A helical minibinder against a Burkholderiaceae signal peptidase

An arginine on a beta strand marks this site on a Burkholderiaceae signal peptidase, offering both a positive charge and a long stem to pack against. Around it lie alanines, serines, a phenylalanine, a histidine and further arginines. The structures described here are models, and the effects on binding are computed estimates that no experiment has checked.

The target, possibly one domain of the enzyme, is: MKMRYTHGALAIVIAFAALSQTAQAGTEVKSLPLQAVLGQAAPGGHKQAVAQPQSGADIALFFGDEAHPAVRSQLGDASESARIARRTDDQTTACNRALSEAVDRLRTYAHDHNANAIINIRTSFHSTETASATDFTCGVSGSAAALRLRGDAVVLETN

The starting binder, 63 residues forming two helices joined by a loop, is: NFIRKIIKILLKITEYLRDSFERFARRYPYENYGDGENDEIEWEIQDFIEQILNALIDFLRSL

Predicted starting complex, target first:
Amino acid sequence: MKMRYTHGALAIVIAFAALSQTAQAGTEVKSLPLQAVLGQAAPGGHKQAVAQPQSGADIALFFGDEAHPAVRSQLGDASESARIARRTDDQTTACNRALSEAVDRLRTYAHDHNANAIINIRTSFHSTETASATDFTCGVSGSAAALRLRGDAVVLETN
Amino acid sequence: NFIRKIIKILLKITEYLRDSFERFARRYPYENYGDGENDEIEWEIQDFIEQILNALIDFLRSL
Repeated sequence: MKMRYTHGALAIVIAFAALSQTAQAGTEVKSLPLQAVLGQAAPGGHKQAVAQPQSGADIALFFGDEAHPAVRSQLGDASESARIARRTDDQTTACNRALSEAVDRLRTYAHDHNANAIINIRTSFHSTETASATDFTCGVSGSAAALRLRGDAVVLETN
Repeated sequence: NFIRKIIKILLKITEYLRDSFERFARRYPYENYGDGENDEIEWEIQDFIEQILNALIDFLRSL
């Protein structure tokens, strides 16, 4: 039987059984629902949840194979990551914060490149990647959570 | 006493270092460079640094 260690206070006596796995067992890769951070998918993509009221930053996000309007221009490949220290946050909260920050960075990239959307968004942690309209991938340890978003910065046809 | 004052100073310094490390790591996440093998090593180094700082802060607070 294998036991997972979720607390930082590891007893030295227990370390013998976990030595070969301590470095790898410190980080979990999780799949979590996008809805908790971005809300329900809408036909126009995820436009909401940017914490700041800037009128020019209305960037729509489309994850995985989410249907989107026709692409008028392809502007570039976007890749943004985030690392959030957990402090006292549980794993899910830390991962949601990491997603929120990476999304903010992705929208900033799109804005700076005159895109109105990011499509085909994939989330990853190291070699684990998710192209899903409903879930995201997050790496989380006792100390931090992290992930990367990749997508295509584009100008979509309006209506 | 004098020793407790020194411990409080050490705690403040360590908290400052943790805050500084967290700002740096948040600004330059481990995957920022896009290299798969180095991403894993960088994550482990950053995670180790954070664990040490957290443990030291907890220890100093317990004194």

Each mutant is made from the working design, the best binder so far, and compared with it.

F21N replaces a phenylalanine in the binder's first helix that rests against the strand arginine, target Arg83. Predicted affinity is lower. Asn21 finds no lasting partner and the binder shifts, probably because a small amide cannot cover the arginine as the ring does.

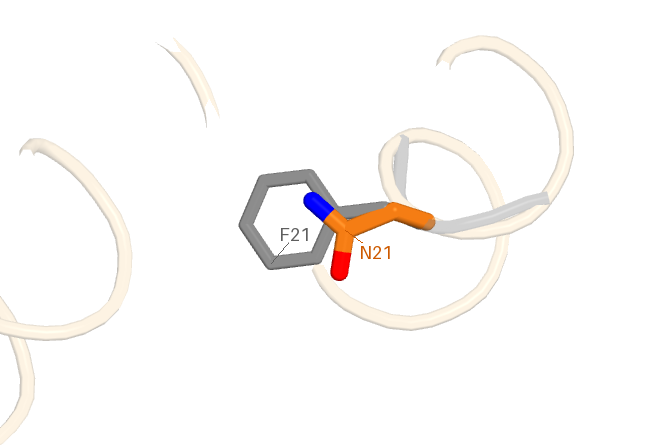
F21N, with the old side chain gray and the new one orange; target residues, blue in the close-ups, are too distant to appear here. Each close-up shows one of several predicted models, with close polar atoms joined by dashes; a bond that most other predictions lack is treated as absent in the text.

R18E reverses the charge of an arginine that lies against target Arg87, despite their like charges. The mutant has lower predicted affinity. Glu18 makes no steady contact, and binder Asp19 and Glu22 lose their salt bridges to Arg87. Arg18 may help position this acidic pair.

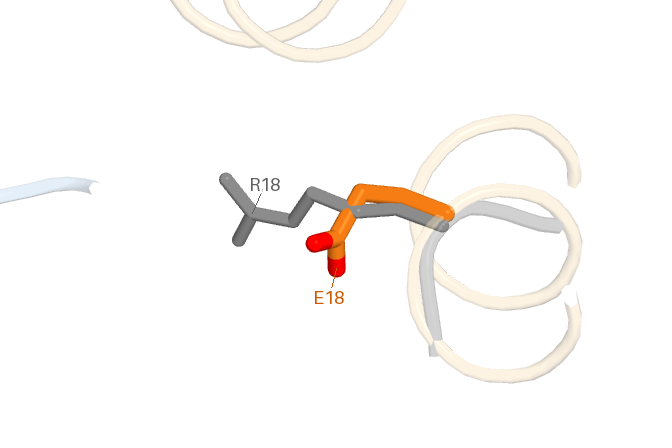
R18E, with no target residue near enough to draw.

E22L alters a first-helix glutamate that touches target Ala85 and pairs with target Arg87. Predicted affinity is much lower. Leucine still reaches Ala85, but the salt bridge is gone and the pose changes, suggesting that the charge matters more than the packing.

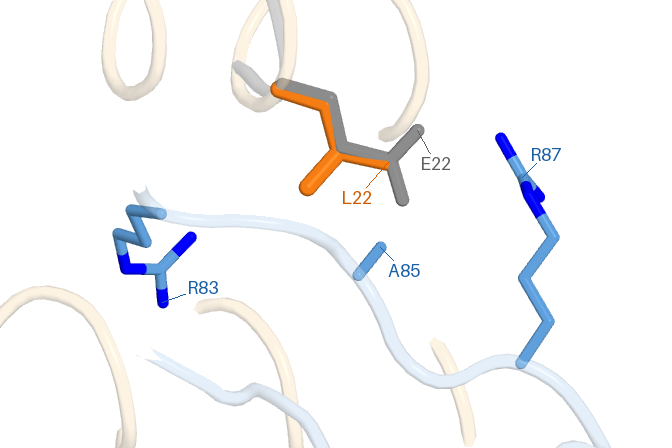
E22L beside target Arg83, Ala85 and Arg87.

N54D puts a charge on a second-helix asparagine that grazes target Ser143. The result is a far lower predicted affinity. Asp54 holds no contact, and binder Glu50 stops packing on Ser143. Repulsion between these acids, a turn apart, is possible, but the contacts hardly explain so large a drop.

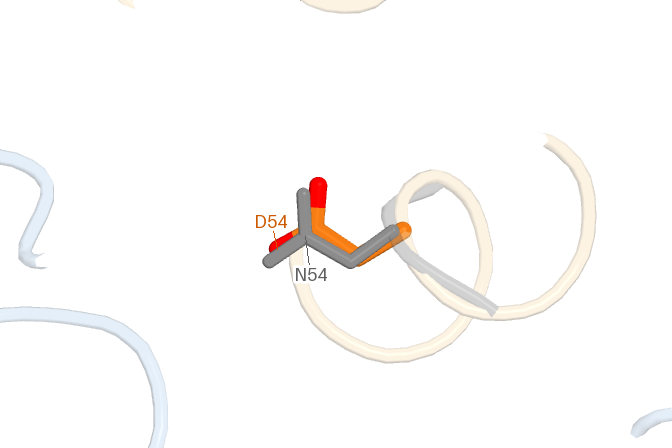
N54D, with no target residue in drawing range.

G34K adds a side chain at a loop glycine with no steady target contact. Predicted affinity is higher, and the mutant becomes the working design. Lys34 only brushes target Arg150, but the binder resettles: its Arg27 pairs with target Glu80, and its Arg26 forms a backbone hydrogen bond with target Arg83. The benefit is probably indirect.

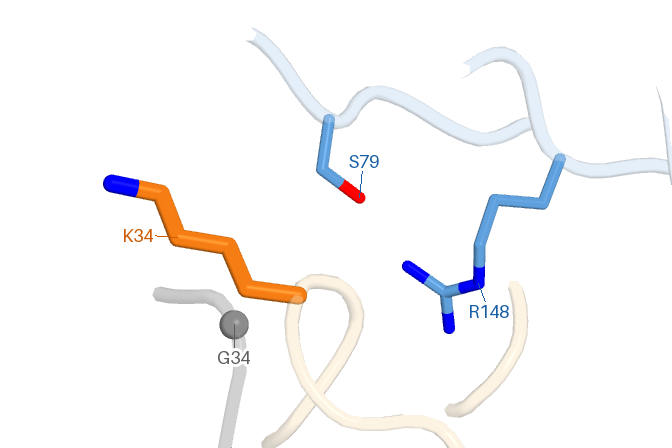
G34K near target Ser79 and Arg148.

L56I exchanges a second-helix leucine, which has no regular partner on the target, for its isomer. Predicted affinity is essentially unchanged, and leucine stays. Ile56 makes no contact either, so the difference in branching seems unimportant.

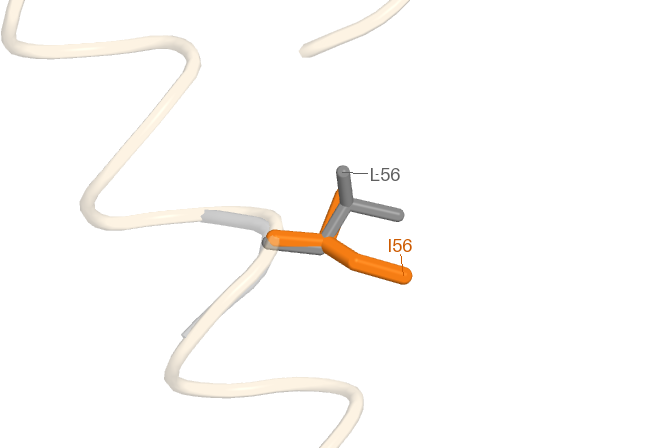
L56I, with no target residue close enough to show.

I49V shortens another second-helix residue that does not engage the target. This leaves predicted affinity about the same, and isoleucine is retained. Valine is likewise uninvolved, and the missing methyl group apparently costs little.

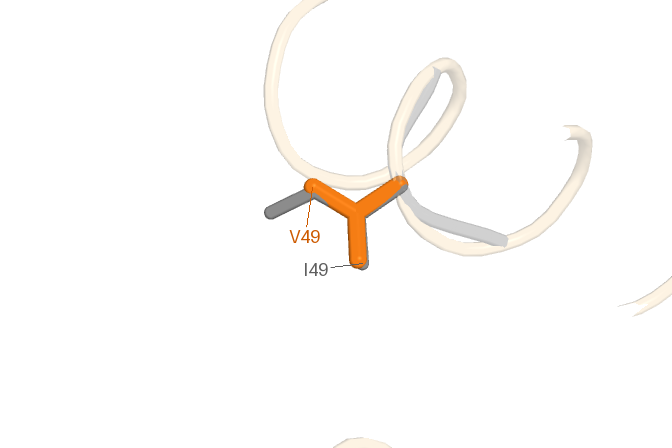
I49V, without target residues in range.

Y33Q removes a loop tyrosine that packs on target Ser79 and Glu80 and makes a backbone hydrogen bond with Ser79. Lower predicted affinity follows. Gln33 merely skims target Arg148, and the shifted binder loses its salt bridge to Glu80. The ring probably helps seat the loop against the strand.

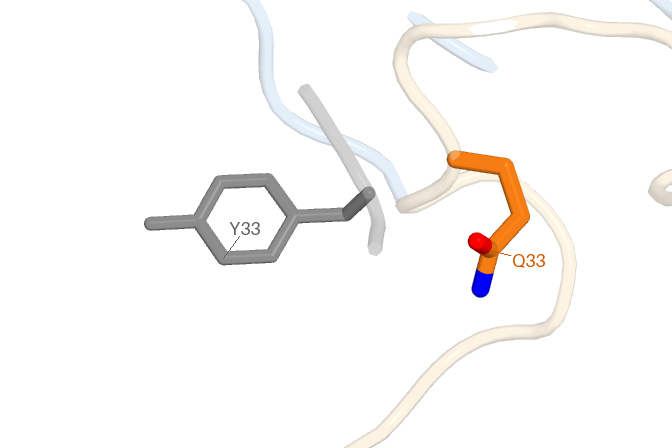
Y33Q, with no target residue near enough to appear.

K34H substitutes histidine for the loop lysine that brushes target Arg150. Predicted affinity comes out lower. His34 lightly touches target Arg148 instead, and both the Glu80 salt bridge and the Arg83 backbone bond disappear. Simply having a side chain here seems insufficient.

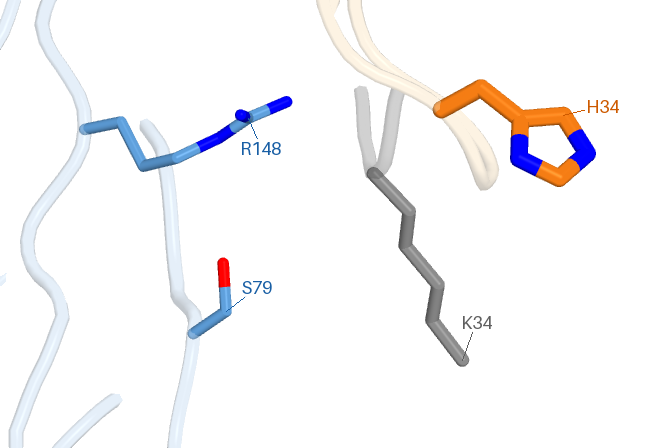
K34H with target Ser79 and Arg148.

K34N replaces the same lysine, at the fringe of target Arg150, with a short amide. This mutant's predicted affinity is also lower. Asparagine grazes target Arg148 and forfeits the same bonds as histidine. Lysine's length or charge may favor the pose that glycine, histidine and asparagine all miss.

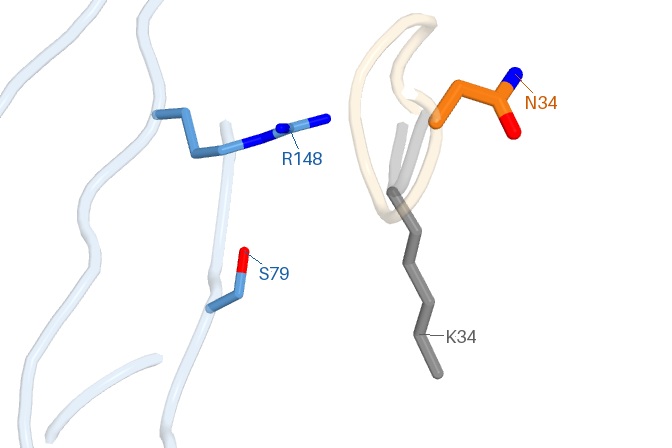
K34N alongside target Ser79 and Arg148.

E40R reverses the charge of a second-helix glutamate lying against target His126. Predicted affinity falls. Arg40 keeps that contact, but the binder moves and the Glu80 salt bridge breaks. A positive charge may be less welcome on this arginine-rich face.

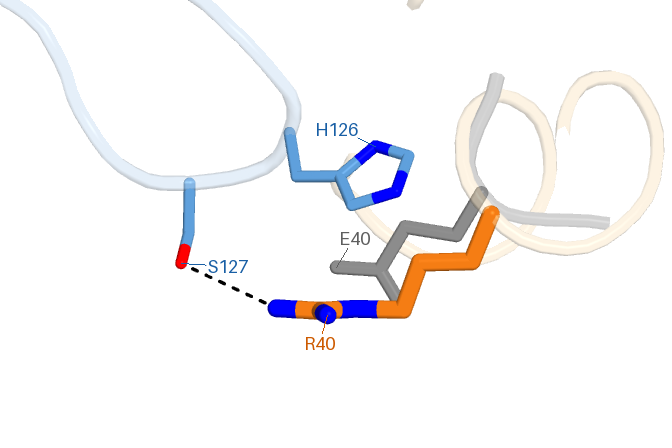
E40R next to target His126 and Ser127.

W43L shrinks a second-helix tryptophan that hydrogen-bonds to target Thr27 and packs among target Arg83, Phe125, His126 and the alanines from Ala144 to Ala146. Predicted affinity is sharply lower. Leucine reaches only Ala146. Small target side chains presumably leave room that the broad indole fills, and leucine also lacks its hydrogen-bond donor.

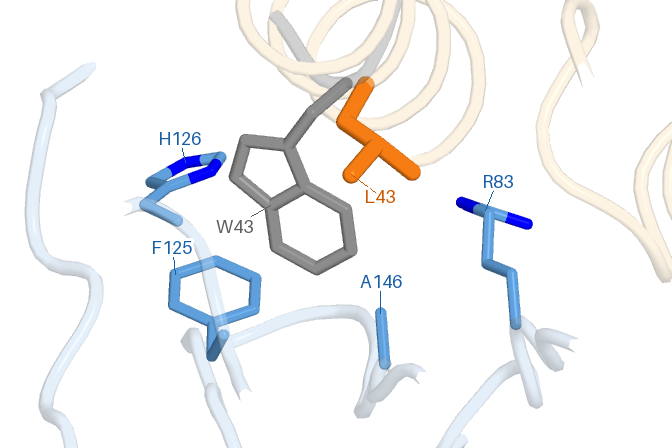
W43L among target Arg83, Phe125, His126 and Ala146.

P29F replaces a proline at the end of the first helix that now only skirts target Ser81 and Arg148. Predicted affinity rises, and the mutation joins G34K in the working design. As the binder shifts, Phe29 spreads over target Ser81 to Arg83, Phe125 and Ala146 to Arg148, making a backbone hydrogen bond with Arg148. The ring probably buries strand surface that proline leaves uncovered.

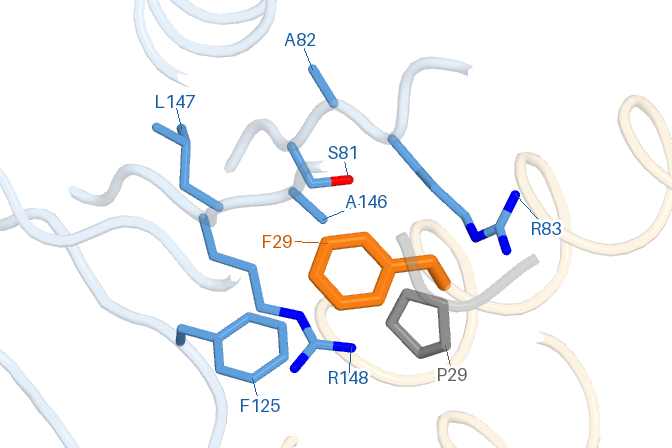
P29F amid target Ser81, Ala82, Arg83, Phe125, Ala146, Leu147 and Arg148.

Y30F strips the hydroxyl from the next binder residue, which lightly touches target Glu80 and Ser81. The mutant's predicted affinity is lower. Phe30 packs on target Ser81 and Ala82, so added contact is no guarantee of improvement. The hydroxyl may suit these polar surroundings, though the contacts give no clear reason.

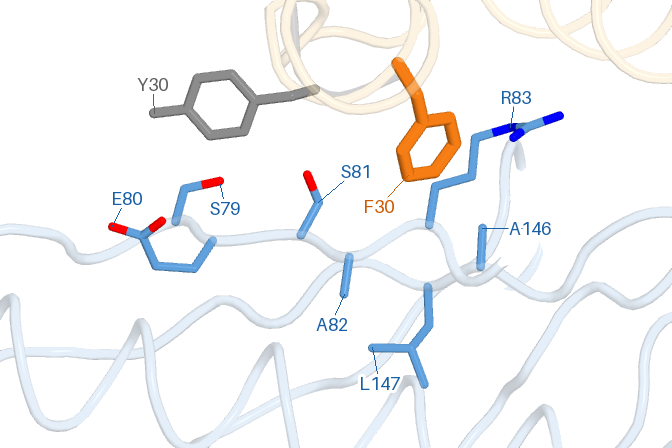
Y30F by target Ser79 to Arg83, Ala146 and Leu147.

N38I changes an asparagine at the start of the second helix with no lasting target contact. Predicted affinity drops steeply. Ile38 just reaches target His126, while binder Phe29 lets go of target Leu147 and Arg148. Asparagine often caps helices and isoleucine does so poorly, so the cause may lie within the binder.

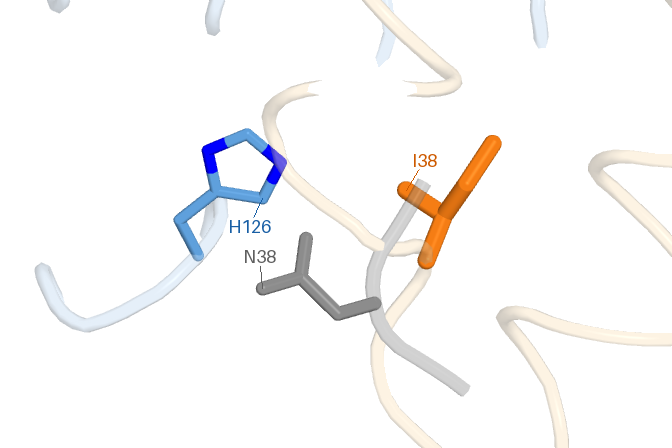
N38I near target His126.

W43V puts a small, branched residue in place of the tryptophan, still bonded to target Thr27 and nestled among Arg83, Phe125, His126 and Ala146. Predicted affinity is far lower, and the binder can no longer be placed reliably. As with leucine, the likely cause is loss of the indole's bulk and hydrogen bond.

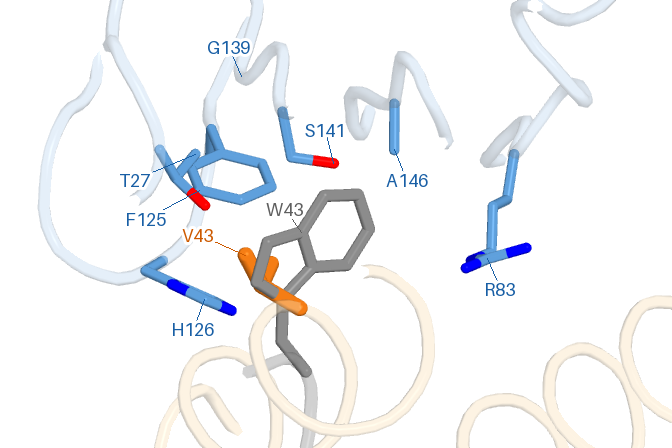
W43V laid on the earlier pose, with target Thr27, Arg83, Phe125, His126, Gly139, Ser141 and Ala146.

D35G removes a loop aspartate that has no steady target partner. Predicted affinity is higher, and the mutation is kept. Gly35 barely meets target His126 and Ser127, but binder Asp19 regains its salt bridge to target Arg87 and binder Tyr30 packs on target Glu101. A more flexible loop may let the first helix settle. Phe29 loses Leu147 and Arg148 here too, so that loss alone is unlikely to explain the N38I result.

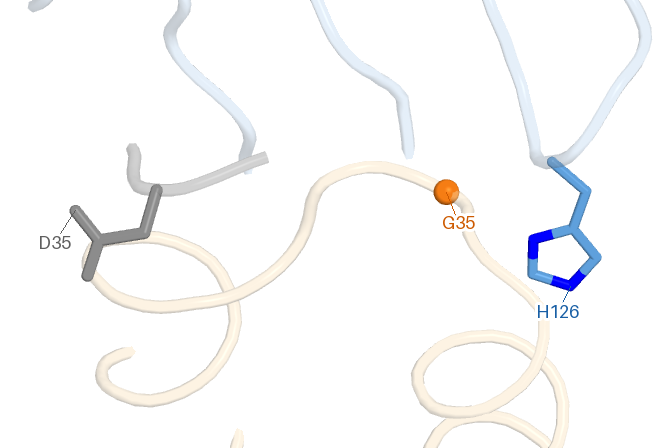
D35G beside target His126.

The best design carries P29F, G34K and D35G, with a confidently modeled interface and much higher predicted affinity than the start. Its sequence is: NFIRKIIKILLKITEYLRDSFERFARRYFYENYKGGENDEIEWEIQDFIEQILNALIDFLRSL

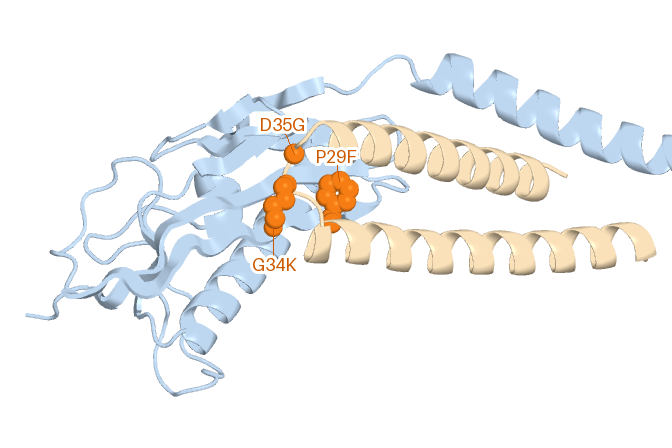
The final complex, with the target pale blue, the binder pale orange and the changed side chains as orange spheres.

For this target, the predictions favor large aromatic side chains over the strands. Binder Trp43 fills the space by target Phe125 and His126 and bonds to Thr27, while binder Phe29 covers target Ala82, Arg83 and Ala146. Tyrosines suit binder positions 30 and 33, which end up hydrogen-bonded to target Glu101 and His126, respectively.

Complementary charges surround this core: binder Asp19 and Glu22 meet target Arg87, Glu50 meets target Arg83, and Arg26 meets target Glu101. Of these, only Glu22 is tested directly. The binder's loop does best with lysine at 34 and glycine at 35, while conservative swaps at 49 and 56 change little.

The predictions argue against smaller aliphatic residues at 43, leucine at 22, polar amides at 21 or 33, and charge reversals at 18 or 40. They also favor keeping the asparagines at 38 and 54, which scarcely touch the target yet prove costly to replace.